Substitutions in a minibinder against dynein axonemal light chain 1

The target is dynein axonemal light chain 1: MLYLNFILNNLCELWISYNLIEKLKGIHWMKNLKVLYMSNNLVKDWAEFARLADLPCLVDLVFVGNPLEDKHSAEGTWMAEASKQLPNLKKLDGTPLIKQEEDEGNEES

The starting binder has 70 residues: QSEDEDIEQLAGAIARSIRKMFKSGRLSKKEAIELGKQVFEMFASEGSEELRKILEQMKPEFLEKIEQLQ

Computed backbone of the complex, before any changes:
């Protein structure tokens, strides 16, 4: 138990892009994960995306190329909806997120 | 696709990532072995007894590939 927690807790960055991942059950075991690269997988549901909120340290996510992202990017809502689901995120798909409440439609639009 | 297959896909992707980190020098051999074992053990608890058996079969294949790299 104690030994297991120390080793798993050292995994801060995970590269699982270009896989066939549809569901994220079990991702919560990655408690210290700060950076997750999972572009080009098969996640299509907000309920699965919301599982990433169980990762208390996650600040940098690459998710582009999943069906969920593709759909909502086509609607122009991806960045806003994804950042709402993951309010602690600092970077999404390579784009820094400033103040978490800022949208592309801030006072300049 | 069953819930067990989804859990297996994620666990497998993580294990392959760990092996790549070992190959690239980002993880020691000891770290890669321990992390890989933990992934299969932890993900086995998320599904059925049949999934547990599948993941237990994947663990020695993972370990063999780590040993083949050194």
């Amino acid at each position: 138990m104690l030994y297991l927690n120390f080793i798993l807790n050292n995994l801060c960055e995970l590269w699982i892009s270009y896989n066939l991942i549809e569901k994220l059950k079990g991702i919560h075991w990655m408690k210290n994960l700060k950076v997750l690269y999972m572009s080009n997988n098969l996640v299509k549901d907000w309920a699965e995306f919301a599982r990433l909120a169980d990762l208390p340290c996650l600040v940098d996510l690459v998710f582009v190329g999943n069906p969920l992202e593709d759909k909502h990017s086509a609607e122009g809502t991806w960045m806003a909806e994804a950042s709402k689901q993951l309010p602690n995120l600092k970077k999404l798909d390579g784009t820094p997120l400033i103040k978490q409440e800022e949208d592309e439609g801030n006072e300049e639009s | 696709q069953s819930e067990d297959e989804d859990i297996e896909q994620l666990a497998g992707a993580i294990a392959r990532s760990i092996r790549k980190m070992f190959k690239s020098g980002r993880l020691s051999k000891k770290e890669a072995i321990e992390l890989g074992k933990q992934v299969f053990e932890m993900f086995a608890s998320e599904g059925s007894e049949e999934l547990r058996k599948i993941l237990e079969q994947m663990k020695p294949e993972f370990l063999e590939k780590i040993e083949q790299l050194q």

The binder's first helix lies along a stretch of the target running from Leu11 to Ile27, where hydrophobic side chains are interspersed with charged ones. Its second helix meets target Ile7 and Leu8 at one end and Gly26 and Trp29 at the other. All structures and effects here come from comparing computed models, not from measurement. Substitutions always refer to the binder, and each candidate is made from and compared with the template, the best design up to that point.

What does A13L do in the first helix? The candidate scores far below the template. Binder Ala13 rests against target Ile16, Asn19 and Ile21, and with leucine there the model finds no reliable way to dock the binder. The space probably fits a methyl group and little more.

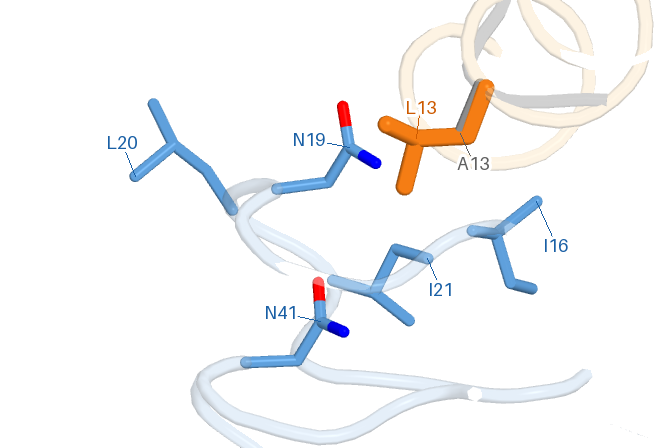
A13L, laid onto the template's pose, is shown with the old side chain in gray, the new one in orange and target Ile16, Asn19, Leu20, Ile21 and Asn41 in blue. Dashes in these pictures mark polar contacts in a single prediction; a bond that most other predictions lack is treated as absent in the text.

How does E46W fare in the second helix? It is predicted to bind much more weakly. Binder Glu46 makes a backbone hydrogen bond with target Lys25 and a hydrogen bond to Trp29. Tryptophan lies against the target from Lys25 to Trp29 but forms neither bond, which suggests that extra surface cannot replace the polar contacts.

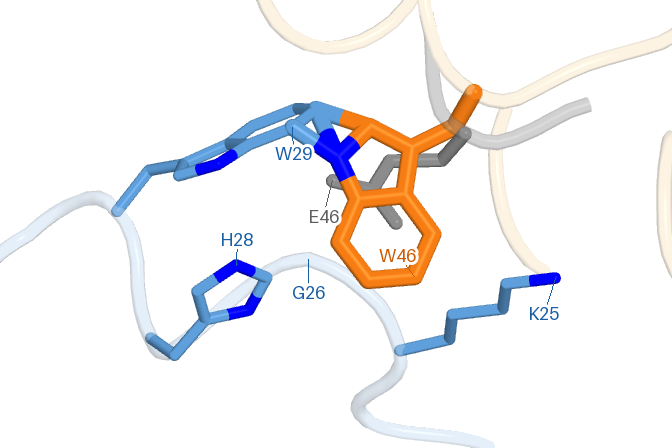
E46W is shown with target Lys25, Gly26, His28 and Trp29.

What happens with E3L + E34L? The pair is predicted to be severely damaging, and the binder's position becomes uncertain. In the template, binder Glu3 forms a salt bridge with target Lys25, while binder Glu34 touches target Ile7. Leucine cannot pair with a charge, so the missing bridge is a plausible cause, though either substitution could be responsible.

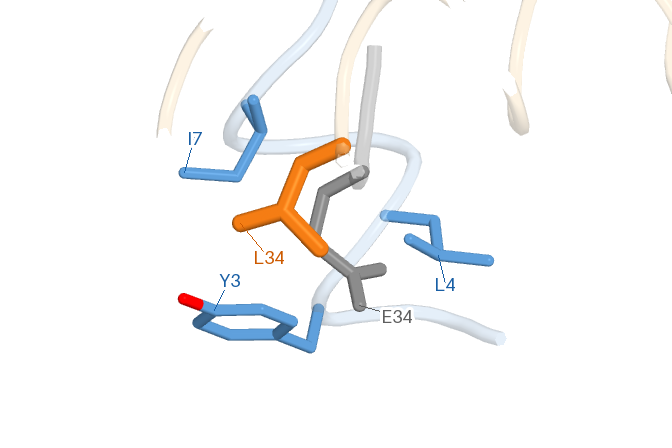
E34L is shown with target Tyr3, Leu4 and Ile7.

And L10I + E31A? This candidate falls far below the template, with no dependable docking. Binder Leu10 nestles among target Ile21, Leu24 and Ile27, whereas binder Glu31 has no lasting contact with the target. Isoleucine branches closer to the backbone and may fit that hydrophobic patch poorly, but an effect of Ala31 on the binder itself cannot be excluded.

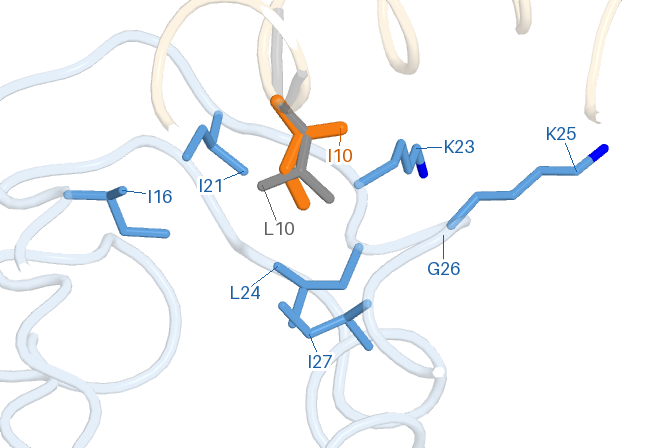
L10I is shown with target Ile16, Ile21 and Lys23 through Ile27.

What comes of Q9R + L35I? The candidate is predicted to bind better and becomes the template. Binder Gln9 only grazes target Leu20 and Ile21, but the longer, positive arginine lies along Leu20 and forms a salt bridge with Glu22. Binder position 35 moves its contact from target Ile7 and Leu8 to Leu11, and binder Glu34 and Gln38 draw away from target Ile7. Either the arginine or this rearrangement of the second helix could account for the gain.

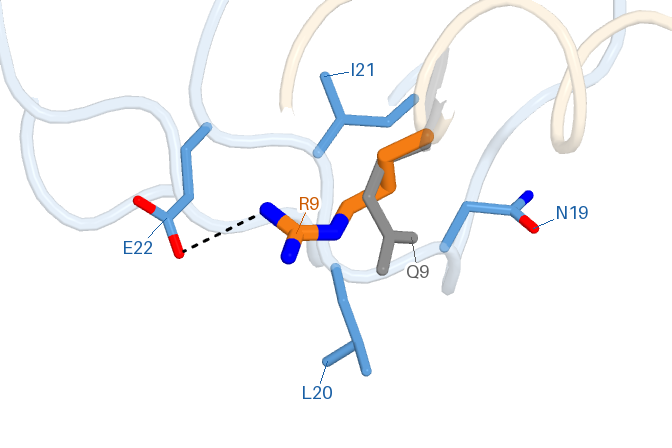
Q9R is shown with target Asn19, Leu20, Ile21 and Glu22.

How does E3Q + Q38K compare? It scores far below the new template. Binder Gln3 still touches target Lys25 but lacks the charge for a salt bridge. Binder Lys38 settles against target Leu4 and Leu8, where the glutamine had little contact, and binder Glu46 loses a hydrogen bond that it makes to target His28 in the template. Losing the bridge may matter, but so may placing a charge beside leucines.

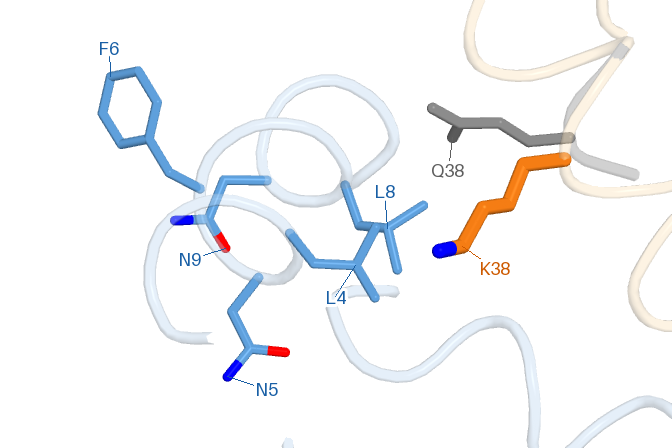
Q38K is shown with target Leu4, Asn5, Phe6, Leu8 and Asn9.

What is the effect of I7Y + E46Q? Predicted binding is much worse. Binder Tyr7 leans on target Lys25, as the isoleucine did. Binder Gln46 still touches target Trp29 but gives up the hydrogen bonds to it and to His28, and binder Leu10, Ile35 and Met42 also lose contacts. The uncharged amide may be a poor stand-in for glutamate, or the bulky tyrosine may unsettle the fit.

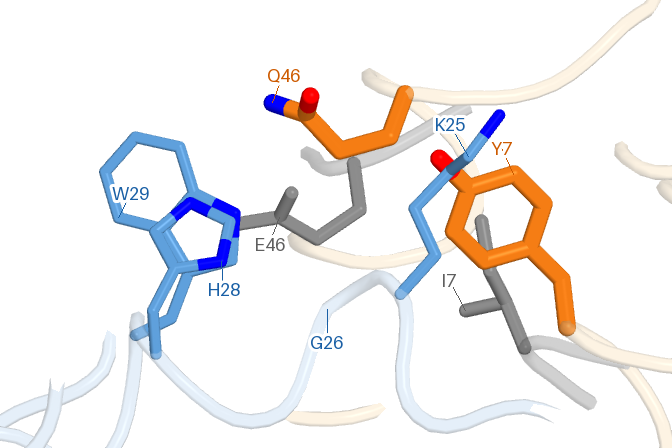
E46Q and I7Y are shown with target Lys25, Gly26, His28 and Trp29.

Does F43L make a difference? It scores below the template. Binder Phe43 covers target Gly26 and Trp29, while leucine reaches only Gly26, and binder Leu10 also loses touch with target Ile27. Glycine leaves the target's backbone exposed, and a broad aromatic ring probably covers that surface better.

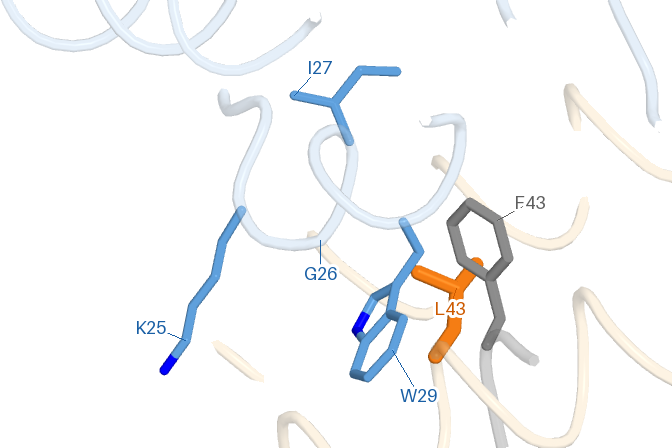
F43L is shown with target Lys25, Gly26, Ile27 and Trp29.

What about E46D? Much weaker binding is predicted. Aspartate keeps the negative charge and the hydrogen bond to target Trp29, but it no longer reaches Gly26 or His28. Since it is just one methylene shorter than glutamate, the result suggests that this position needs length and that charge alone is insufficient.

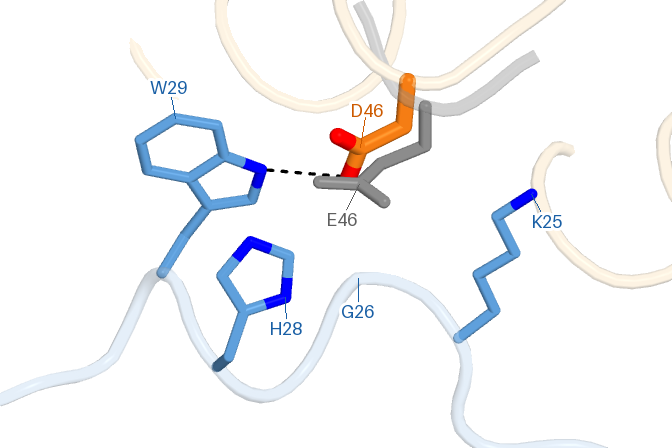
E46D is shown with target Lys25, Gly26, His28 and Trp29.

Where does E3D + R9P land? It scores far below the template, and no trustworthy complex emerges. The substitutions alter the binder residues that form salt bridges with target Lys25 and Glu22. Proline lacks the backbone NH that a helix needs and may distort the first helix, so this candidate says little about aspartate at position 3.

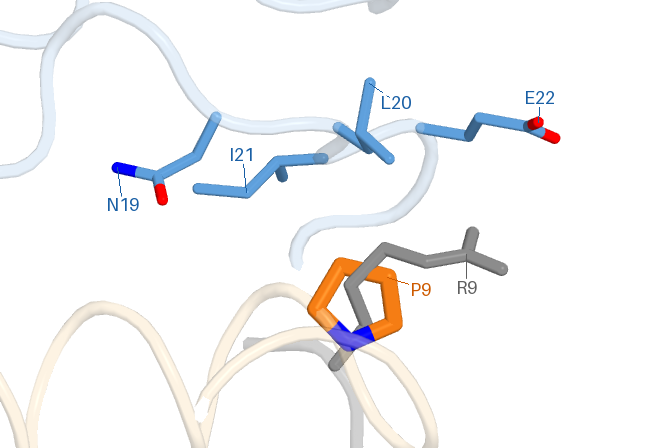
R9P is shown with target Asn19, Leu20, Ile21 and Glu22.

What does M21Q bring? It is predicted to bind more tightly and is carried forward in the template. Binder Met21 only brushes the target, whereas glutamine hydrogen-bonds to the backbone of target Glu13 and rests on Trp15, which binder Ser17 now also presses against. An amide suits the exposed backbone of a strand, the likely source of the gain. The salt bridge from binder Arg9 and the bond from binder Glu46 to target His28 both disappear, so neither seems essential.

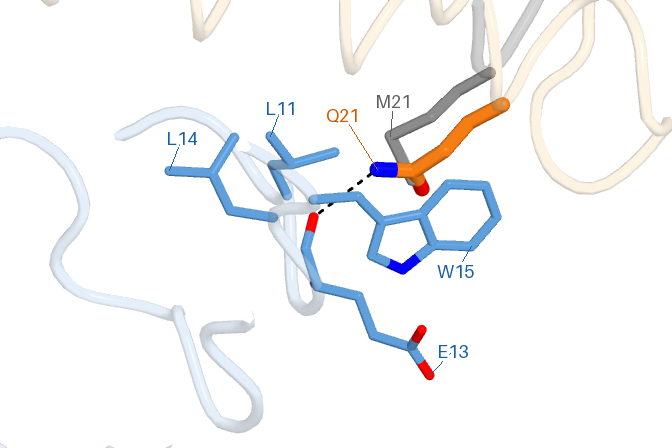
M21Q is shown with target Leu11, Glu13, Leu14 and Trp15.

How do R16Q + S17T behave together? They are predicted to be highly damaging. Binder Arg16 hydrogen-bonds to target Asn19, which the shorter glutamine scarcely reaches. Threonine keeps the serine's bond to the backbone of target Trp15 and adds contact with Leu14. The lost bond to Asn19 is the visible cost, although threonine's extra methyl group might also strain the helix or crowd the strand.

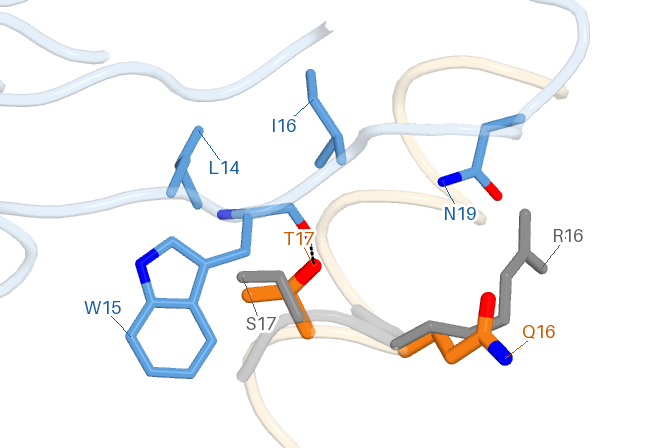
S17T and R16Q are shown with target Leu14, Trp15, Ile16 and Asn19.

What follows from I14L? The candidate scores far below the template. Binder Ile14 sits against target Leu14 and Met30, and with leucine the model cannot place the binder with any confidence. The two side chains are equal in size, so shape is the likely issue, with leucine carrying its branch farther from the backbone.

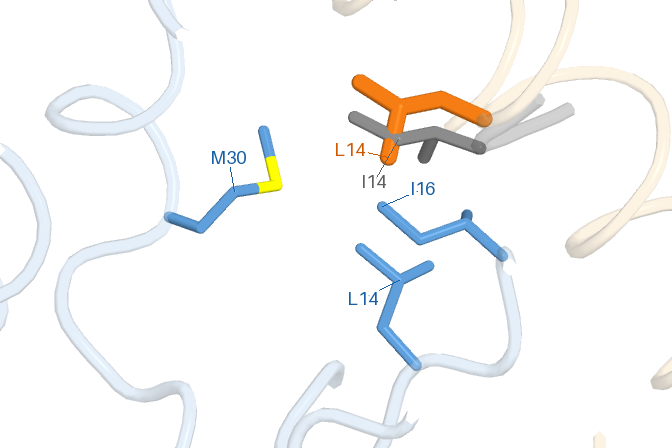
I14L is shown with target Leu14, Ile16 and Met30.

Does K30Q change anything? It is predicted to be tolerated, scoring about level with the template, which stays as it is. Neither lysine nor glutamine at this position in the binder's second helix makes sustained contact with the target, so the charge here appears to matter little.

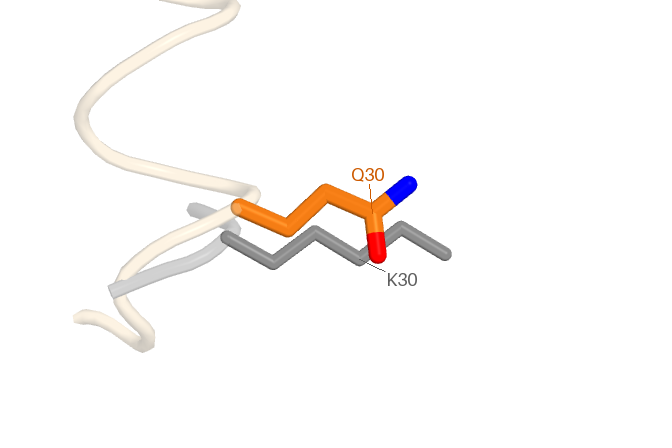
K30Q is shown with no target residue close enough to be drawn.

What does I14V do? Predicted binding is essentially unchanged, and the template is kept. Valine holds on to target Leu14 and loses Met30, while binder Ile18 picks up contact with target Leu11. Valine and isoleucine both branch at the beta carbon and leucine does not, which suggests that position 14 cares more about branching than volume.

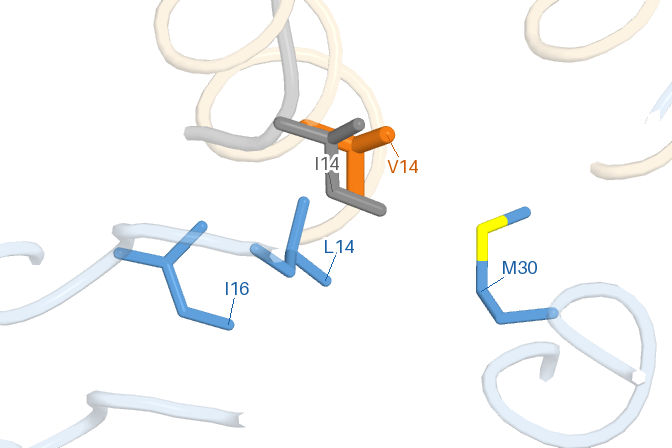
I14V is shown with target Leu14, Ile16 and Met30.

How does E3Q + E46H turn out? It is predicted to bind far worse. Binder Gln3 loses the salt bridge and is nearly out of contact with target Lys25. Binder His46 touches target Trp29 but lacks the glutamate's hydrogen bonds to that residue and Lys25. Both acids beside target Lys25 are gone at once, so their separate shares are unknown.

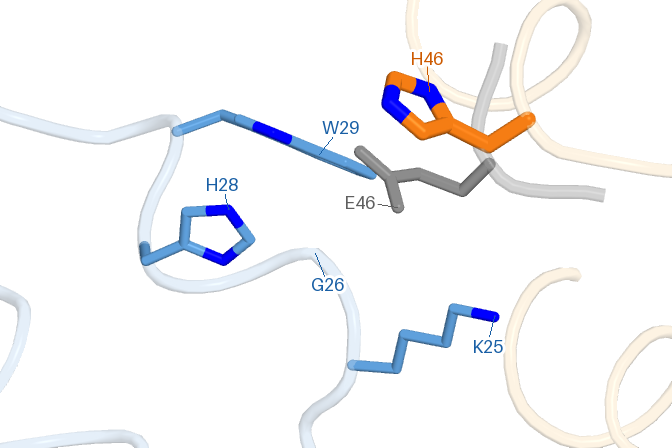
E46H is shown with target Lys25, Gly26, His28 and Trp29.

What is the result of R26K + I54V? The candidate scores about the same as the template and is not adopted. In the binder's loop, Arg26 forms a salt bridge with target Glu13 and lies on Trp15, and lysine here keeps only the Trp15 contact. Binder position 54, in the third helix, stays clear of the target. The bridge may therefore contribute little.

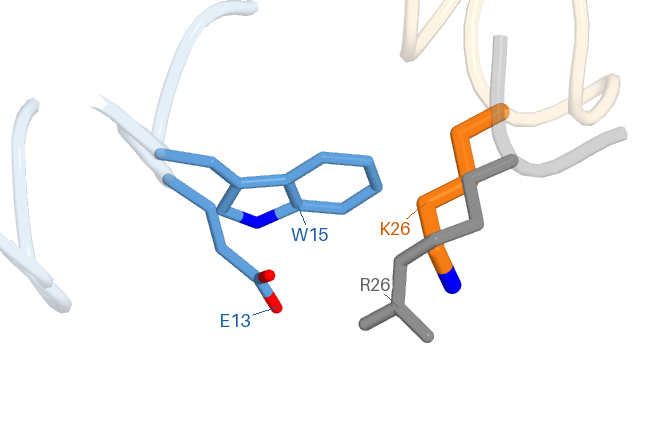
R26K is shown with target Glu13 and Trp15.

And S24L + R26K? The pair is predicted to be advantageous and becomes the template. Binder Ser24 hardly meets target Trp15, but leucine lies against it, a natural pairing of a hydrophobic side chain with an indole ring. Binder Lys26 also touches Trp15 and this time retains the salt bridge to target Glu13. Because R26K brought no gain alongside I54V, Leu24 is the likelier contributor, although it is not tested alone.

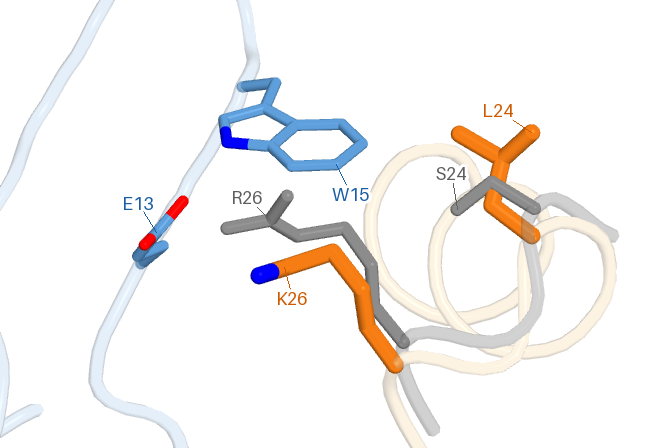
R26K and S24L are shown with target Glu13 and Trp15.

The best design overall carries Q9R + M21Q + S24L + R26K + L35I and scores far above the starting binder, with a confidently predicted interface: QSEDEDIERLAGAIARSIRKQFKLGKLSKKEAIEIGKQVFEMFASEGSEELRKILEQMKPEFLEKIEQLQ

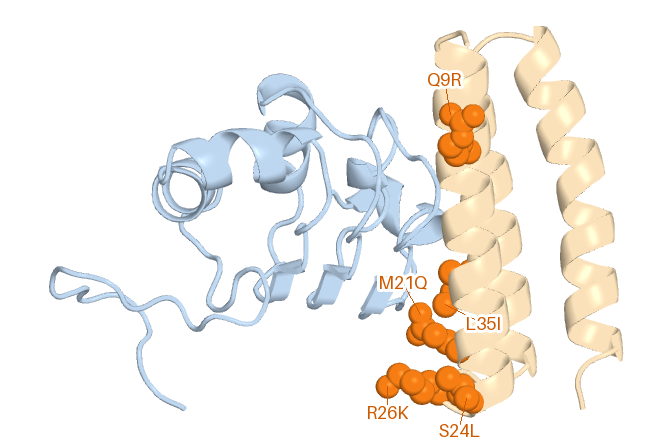
The whole final complex is shown with the target in pale blue, the binder in pale orange and the side chains that differ from the start as orange spheres.

The predictions favor a closely fitted first helix, with a small alanine at binder position 13 and beta-branched isoleucine or valine at 14. Leucine at either is strongly disfavored. Around target Trp15, they favor binder Gln21 bonding to the strand backbone and Leu24 covering the ring, with Lys26 alongside. Binder Arg9 and Ile35 are favored as a pair. On the evidence of paired substitutions only, binder Leu10, Arg16 and Ser17 are best kept, and proline is best left out of the helix.

Around target Lys25, Gly26 and Trp29, the predictions favor aromatic Phe43 and full-length Glu46 on the binder, and probably the salt bridge from Glu3, which is never varied alone. Binder positions 30 and 54 appear to allow mild changes. The main things to avoid are removing or shortening the acid at 46, shrinking the ring at 43, and assuming that similar side chains are interchangeable where the two proteins fit closely.